Student: The target is translation initiation factor 2 subunit beta, with this sequence: MKYEELLKRAMSLIPKEVKDRERFEVPSVSSSIQGNKTIVHNFLKICNYLNRDPKHVMKFFDRELATVGVLEDQRAVFVGRFSNSLLQKKLEKYVQEFVLCKECGKPDTKIVKEGRISMLKCTACGAWRPVRTIK

The starting binder is a nanobody: EVQLVESGGGLVQPGGSLTLSCAASGSTISSYNMAWYRQAPGKKRELVAGITAGGSAFYMDSVKGRFTISRDNAKNSVYLQMNSLRAEDTAVYYCAALDFQDDDGGKKYWGQGTLVTVSS

Computed backbone of the complex, before any changes:
Amino acid sequence: MKYEELLKRAMSLIPKEVKDRERFEVPSVSSSIQGNKTIVHNFLKICNYLNRDPKHVMKFFDRELATVGVLEDQRAVFVGRFSNSLLQKKLEKYVQEFVLCKECGKPDTKIVKEGRISMLKCTACGAWRPVRTIK
Amino acid sequence: EVQLVESGGGLVQPGGSLTLSCAASGSTISSYNMAWYRQAPGKKRELVAGITAGGSAFYMDSVKGRFTISRDNAKNSVYLQMNSLRAEDTAVYYCAALDFQDDDGGKKYWGQGTLVTVSS
């Protein structure tokens, strides 16, 4: 009885925005510039958090930055000098386009092939839609 | 489990319209994602349009703006409104029901197909 009243009071003090939101957050990019190269130190951690193939994420960054990158252990190394804020914006774009379900908003998705078409399938709500193939 | 029967195909002139129907039986489609595919002579079967159980529709670029997919769960049916038809839309059109939440691509249930011919 009193426990439920205390819980209701605690819940009423939490902003509705926080209570209604997904607990998923876009990871923060950790990067540095070394000469004519940019290193994303936590690249593999980002890919694992997003549950995405590092090759797919790398290809996205290559195209968005008009460059080439390689995976070195845990890190991505891109040719060129790119700010952390630019990399963060590109990661946010990747998440919106290739990770989040547009029907339920959850990140519980995977990319599957149907012929030549890449499909984003949500394992939480069952929605699916085409996504562009990165060339 | 679910059985699908397409109808509404036929011969139509370029620029014309057709409505395809897909009647389902054996199971309600309310929990299924539904799609239309087509197979032109000499080509592989290709996705045309899909509609989720939640009602969100998507279209392939080749038909976007010309075709409209819809569902009527009360009638256990899915429709494809095809407008501004072109010769390249000539194909056998298949309705498919896609199993919710399972493996990659999931299990698909197919109808027998209905022929659409667009010819002047």

Where do they meet?

Tutor: Mostly along the target's strands from Val112 to Pro130, with nearby loops. Target Trp128 is surrounded by binder Asn33, Ala35, Thr52, Phe58 and Leu98. Numbering runs sequentially along each chain, without an antibody scheme. All structures and binding effects here are computed, not measured.

Student: Binder Phe58, in CDR2, rests against target Met119, Trp128, Arg129 and Pro130. What's the verdict on Phe58→Tyr?

Tutor: Unfavorable: weaker predicted binding than the starting design, our reference until something beats it. No reliable pose emerges, but the added hydroxyl may suit this largely nonpolar patch poorly.

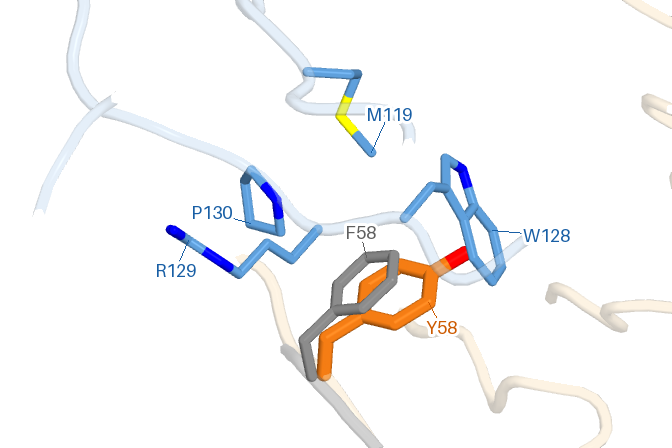
Phe58→Tyr overlaid on the reference pose, with the old side chain gray, the new one orange, and target Met119, Trp128, Arg129 and Pro130 blue. The close-ups each come from a single predicted structure, whose polar contacts are dashed; the text goes by what most predictions agree on, which may be fewer bonds.

Student: Binder Gln101, in CDR3, grazes target Lys121. With Gln101→Leu, is binding predicted to drop?

Tutor: Yes, it is. The binder's placement becomes uncertain, and so faint an original contact doesn't explain the loss.

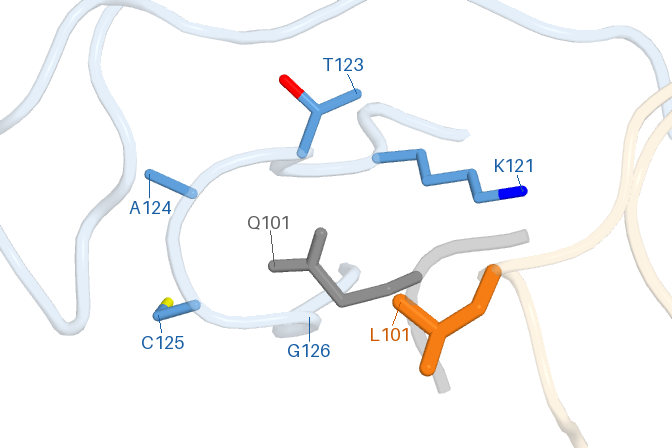
Gln101→Leu, with target Lys121, Thr123 and Cys125.

Student: Binder Gly54, in CDR2, just reaches target Glu103. How does Gly54→Glu alter the interaction?

Tutor: The predicted interaction is diminished, with no dependable pose. A negative charge placed beside Glu103 may be repelled.

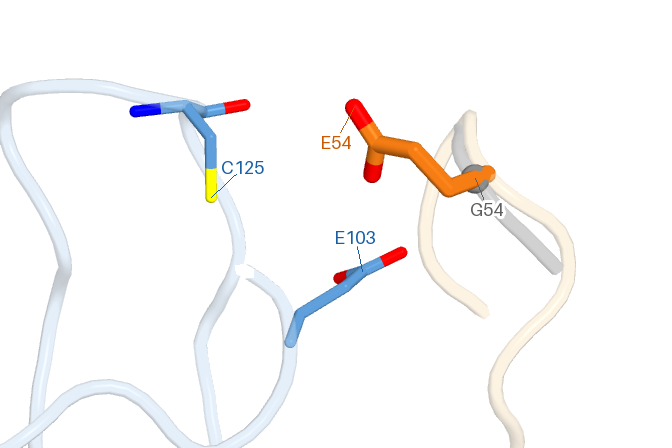
Gly54→Glu overlaid on the reference pose, with target Glu103 and Cys125.

Student: Back to the binder ring lying against target Met119 and Trp128 through Pro130. What impact does Phe58→Met have?

Tutor: Predicted binding strength decreases, and the new contacts are uncertain. Methionine is hydrophobic, but a flexible chain probably cannot replace a broad, flat ring.

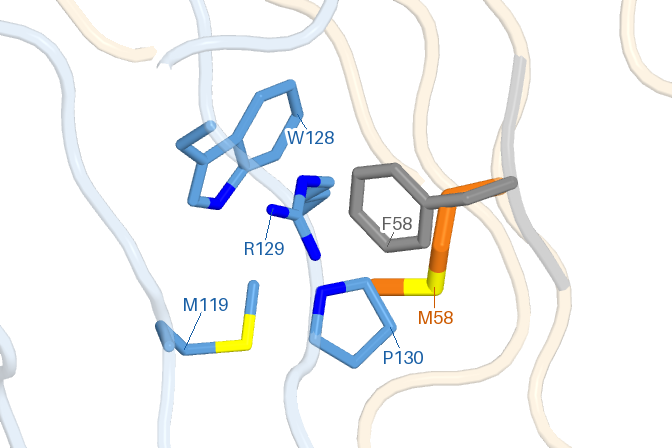
Phe58→Met overlaid on the reference pose, with target Met119, Trp128, Arg129 and Pro130.

Student: And the verdict on Phe58→Val, at that same patch?

Tutor: Unfavorable: binding is computed to weaken, and the pose is unresolved. Valine is probably too short to span those four target residues.

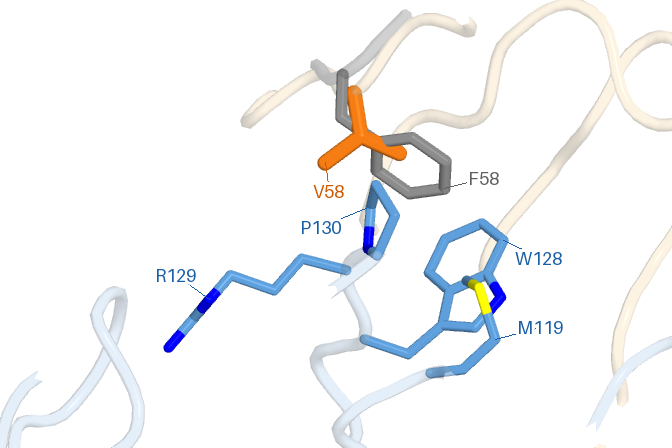
Phe58→Val overlaid on the reference pose, with target Met119, Trp128, Arg129 and Pro130.

Student: Binder Ser56, in CDR2, brushes target Glu103. Assuming Ser56→His, is binding expected to fall?

Tutor: Yes, it's expected to fall. There is no trustworthy pose to inspect, though a ring may be too bulky so near Glu103.

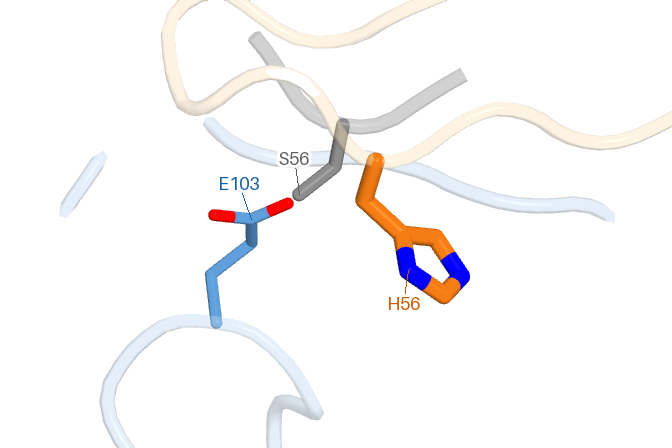
Ser56→His, with target Glu103.

Student: Binder Asn33, in CDR1, hydrogen-bonds to the backbone of target Gly126 and leans on Trp128. What does Asn33→Trp do to the interaction?

Tutor: The modelled interaction is diminished, and the binder finds no clear position. Tryptophan likely gives up the amide's hydrogen bond and crowds Trp128.

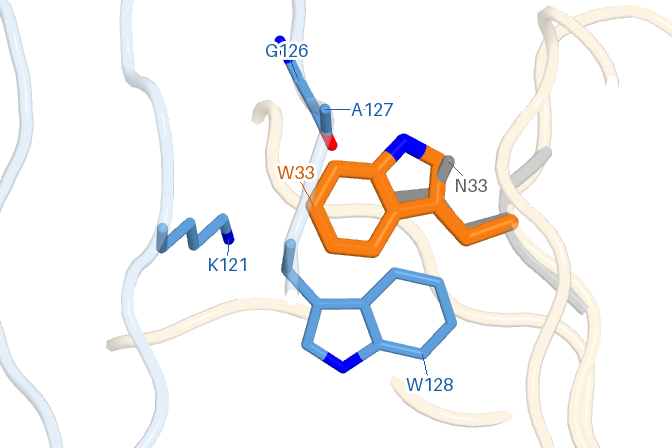
Asn33→Trp overlaid on the reference pose, with target Gly126 and Trp128.

Student: What is the impact of Phe58→Glu, replacing the ring beside target Met119, Trp128, Arg129 and Pro130?

Tutor: Predicted binding strength decreases, without a settled pose. Arg129 might seem a partner for glutamate, but any attraction apparently fails to repay the lost packing. All four replacements point to a preference for a plain aromatic ring.

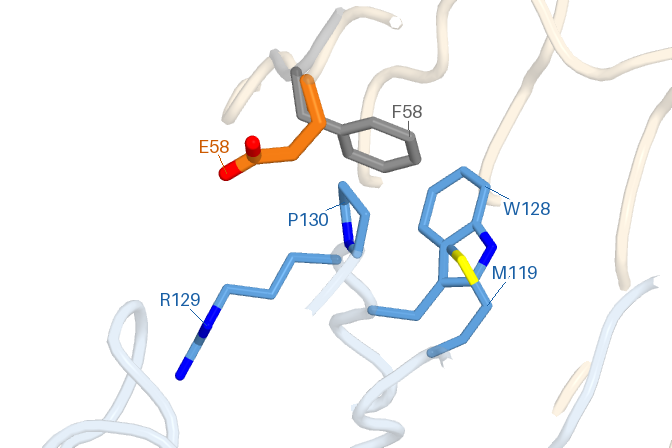
Phe58→Glu overlaid on the reference pose, with target Met119, Trp128, Arg129 and Pro130.

Student: Binder Gly105, in CDR3, has no lasting contact with the target. What's the verdict on Gly105→Ile?

Tutor: Favorable: stronger predicted binding, so this becomes the reference. Isoleucine settles against target Val112 and Met119, probably covering hydrophobic strand surface that glycine leaves bare.

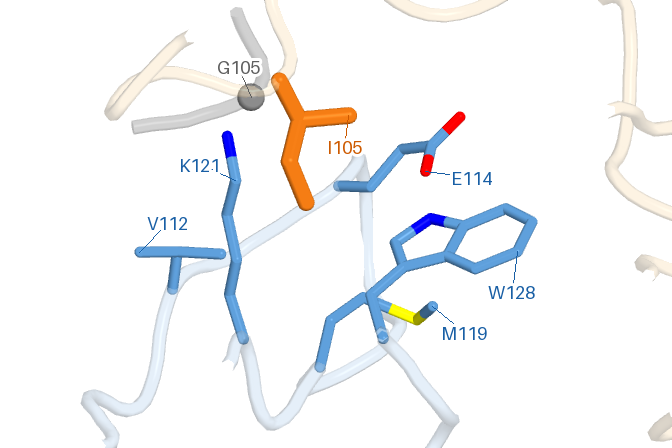
Gly105→Ile, with target Val112, Met119 and Trp128.

Student: Binder Leu98, in CDR3, presses on target Trp128. If Leu98→Val is added, is binding predicted to drop?

Tutor: Yes, sharply, so Leu98 stays. No convincing pose remains. Valine is one carbon shorter and branches closer to the backbone, so it may fail to reach Trp128.

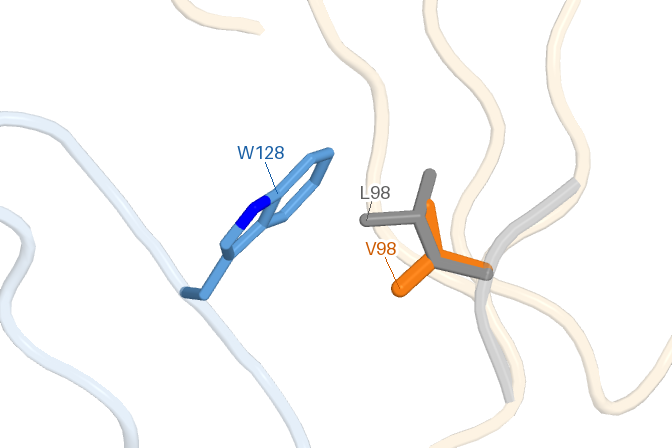
Leu98→Val overlaid on the reference pose, with target Trp128.

Student: Binder Phe100, also in CDR3, lies against target Cys125 and Gly126. How does Phe100→Ser alter the interaction?

Tutor: The predicted interaction is enhanced, and Ser100 joins Ile105 in the reference. It loses the Cys125 contact, keeps Gly126 and gains a backbone hydrogen bond to target Lys121. A smaller side chain may let the loop's backbone approach more closely.

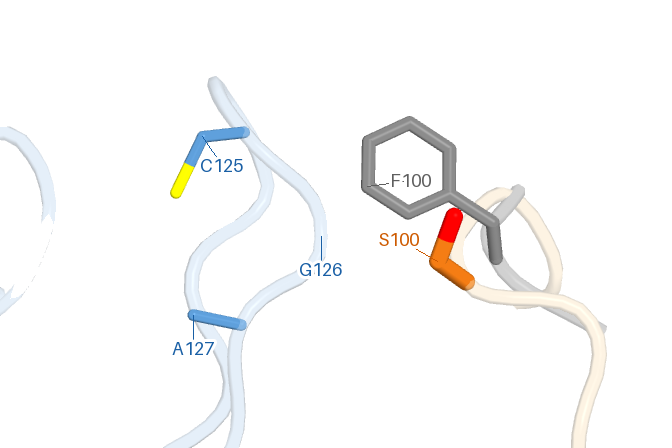
Phe100→Ser, with target Cys125, Gly126 and Ala127.

Student: In this reference, binder Gly54 skims target Glu103, binder Ser100 meets Lys121 and Gly126, and binder Ile105 contacts Val112, Met119, Lys121 and Trp128. What is the impact of Gly54→Arg/Ser100→Ala/Ile105→Val?

Tutor: Predicted binding strength increases, and all three mutations enter the reference. Binder Arg54 lies against target Glu103, which also gains a hydrogen bond from binder Ser56. Ala100 keeps both of serine's contacts, suggesting the hydroxyl is dispensable. Val105 keeps isoleucine's partners except Met119. A positive charge near Glu103 may help, consistent with glutamate faring poorly at binder position 54, but this round cannot assign credit to any one mutation.

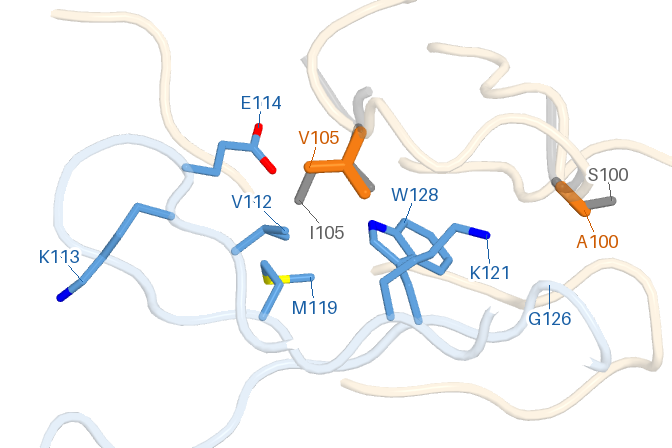
Ser100→Ala/Ile105→Val, with target Val112, Met119, Lys121, Gly126 and Trp128.

Student: Binder Asn33 still bonds to target Gly126 and touches Trp128. What's the verdict on Asn33→His?

Tutor: Unfavorable: much weaker predicted binding, with no credible pose. Histidine can form hydrogen bonds, but as with tryptophan, its ring probably cannot match the fit of the small amide.

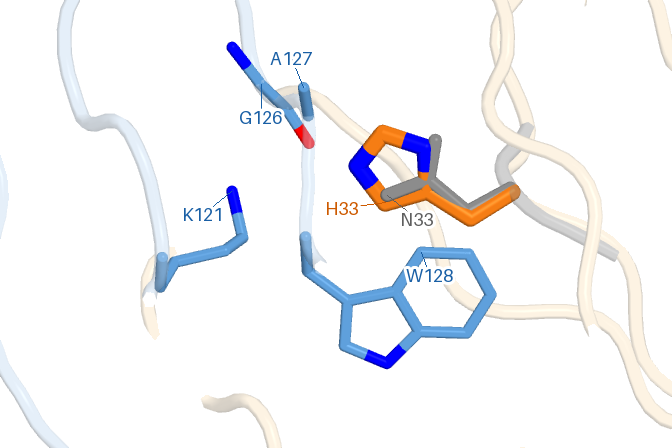
Asn33→His overlaid on the reference pose, with target Gly126 and Trp128.

Student: Binder Asp103, in CDR3, now touches target Lys110 and Thr123, forming a salt bridge with the lysine. With Asp103→Tyr, is binding predicted to drop?

Tutor: Yes, it's predicted to drop. Tyrosine still touches both residues, but the salt bridge is gone, which suggests that the charge matters here.

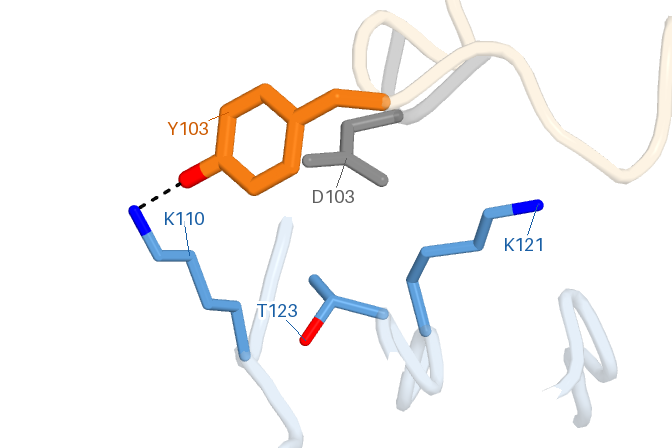
Asp103→Tyr, with target Lys110, Lys121 and Thr123.

Student: Its binder neighbor Asp102 makes only glancing contact with target Lys121. How does Asp102→Trp change the interaction?

Tutor: The computed interaction is greatly diminished. Tryptophan itself still only grazes Lys121, but binder Ala100 loses its backbone bond to that lysine, and binder Val105 loses contact with target Lys121 and Trp128. The bulky ring probably distorts CDR3.

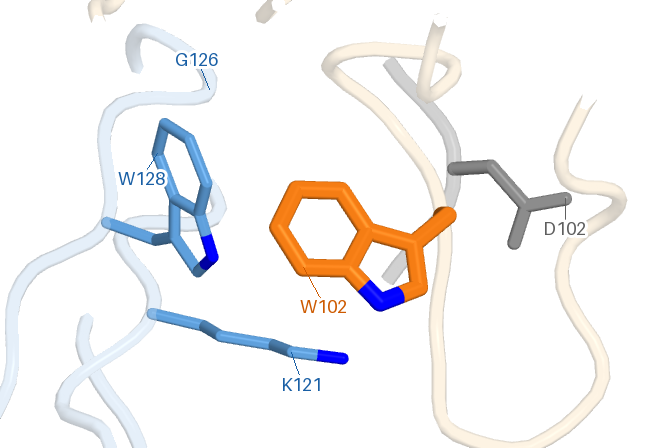
Asp102→Trp, with target Lys121, Gly126 and Trp128.

Student: From that same faint contact with target Lys121, what impact does Asp102→Ser have?

Tutor: Predicted binding strength is about the same, so the reference keeps Asp102. Serine makes a backbone hydrogen bond to Lys121 without evident benefit. Size seems to matter more than charge at this position.

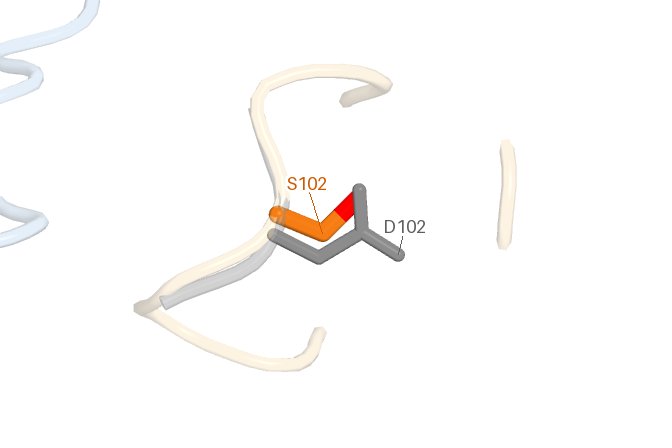
Asp102→Ser, with no target residue near enough to be drawn.

Student: Which design comes out best overall?

Tutor: The one carrying Gly54→Arg/Phe100→Ala/Gly105→Val relative to the start. It is predicted to bind far better, and its interface is modelled with confidence.

Its sequence is: EVQLVESGGGLVQPGGSLTLSCAASGSTISSYNMAWYRQAPGKKRELVAGITARGSAFYMDSVKGRFTISRDNAKNSVYLQMNSLRAEDTAVYYCAALDAQDDDVGKKYWGQGTLVTVSS

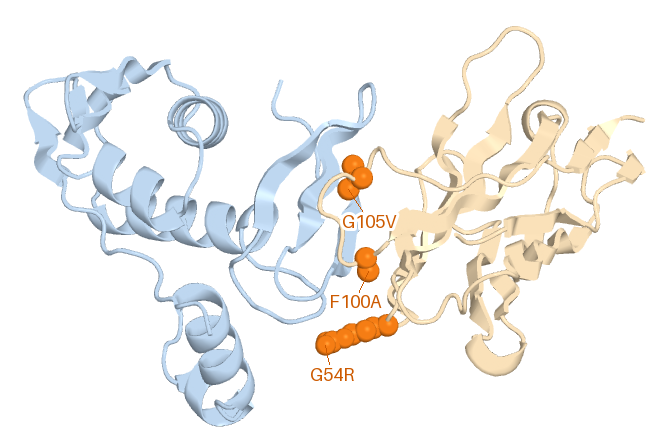
The final complex, with the target pale blue, the binder pale orange, and binder Arg54, Ala100 and Val105 as orange spheres.

Student: So what does this target want from a binder?

Tutor: The predictions favor a close fit around target Trp128: a small amide at binder position 33, a plain aromatic ring at 58 and leucine's reach at 98. In CDR3, they favor a small residue at 100, with its backbone bond to target Lys121, and a branched hydrophobic one at 105, against target Val112.

Around that core, they favor complementary polar groups. Binder Asp103 pairs with target Lys110, while binder Thr52, Arg54 and Ser56 gather at target Glu103. Binder Tyr37 and Lys108 engage target Glu114, though no round tests them.

The predictions argue against replacing Phe58, shortening Leu98, putting leucine at 101, adding an acid at 54 or trading the one at 103 for tyrosine. They also disfavor bulky rings at binder positions 33, 56 and 102, even where the original residue hardly meets the target.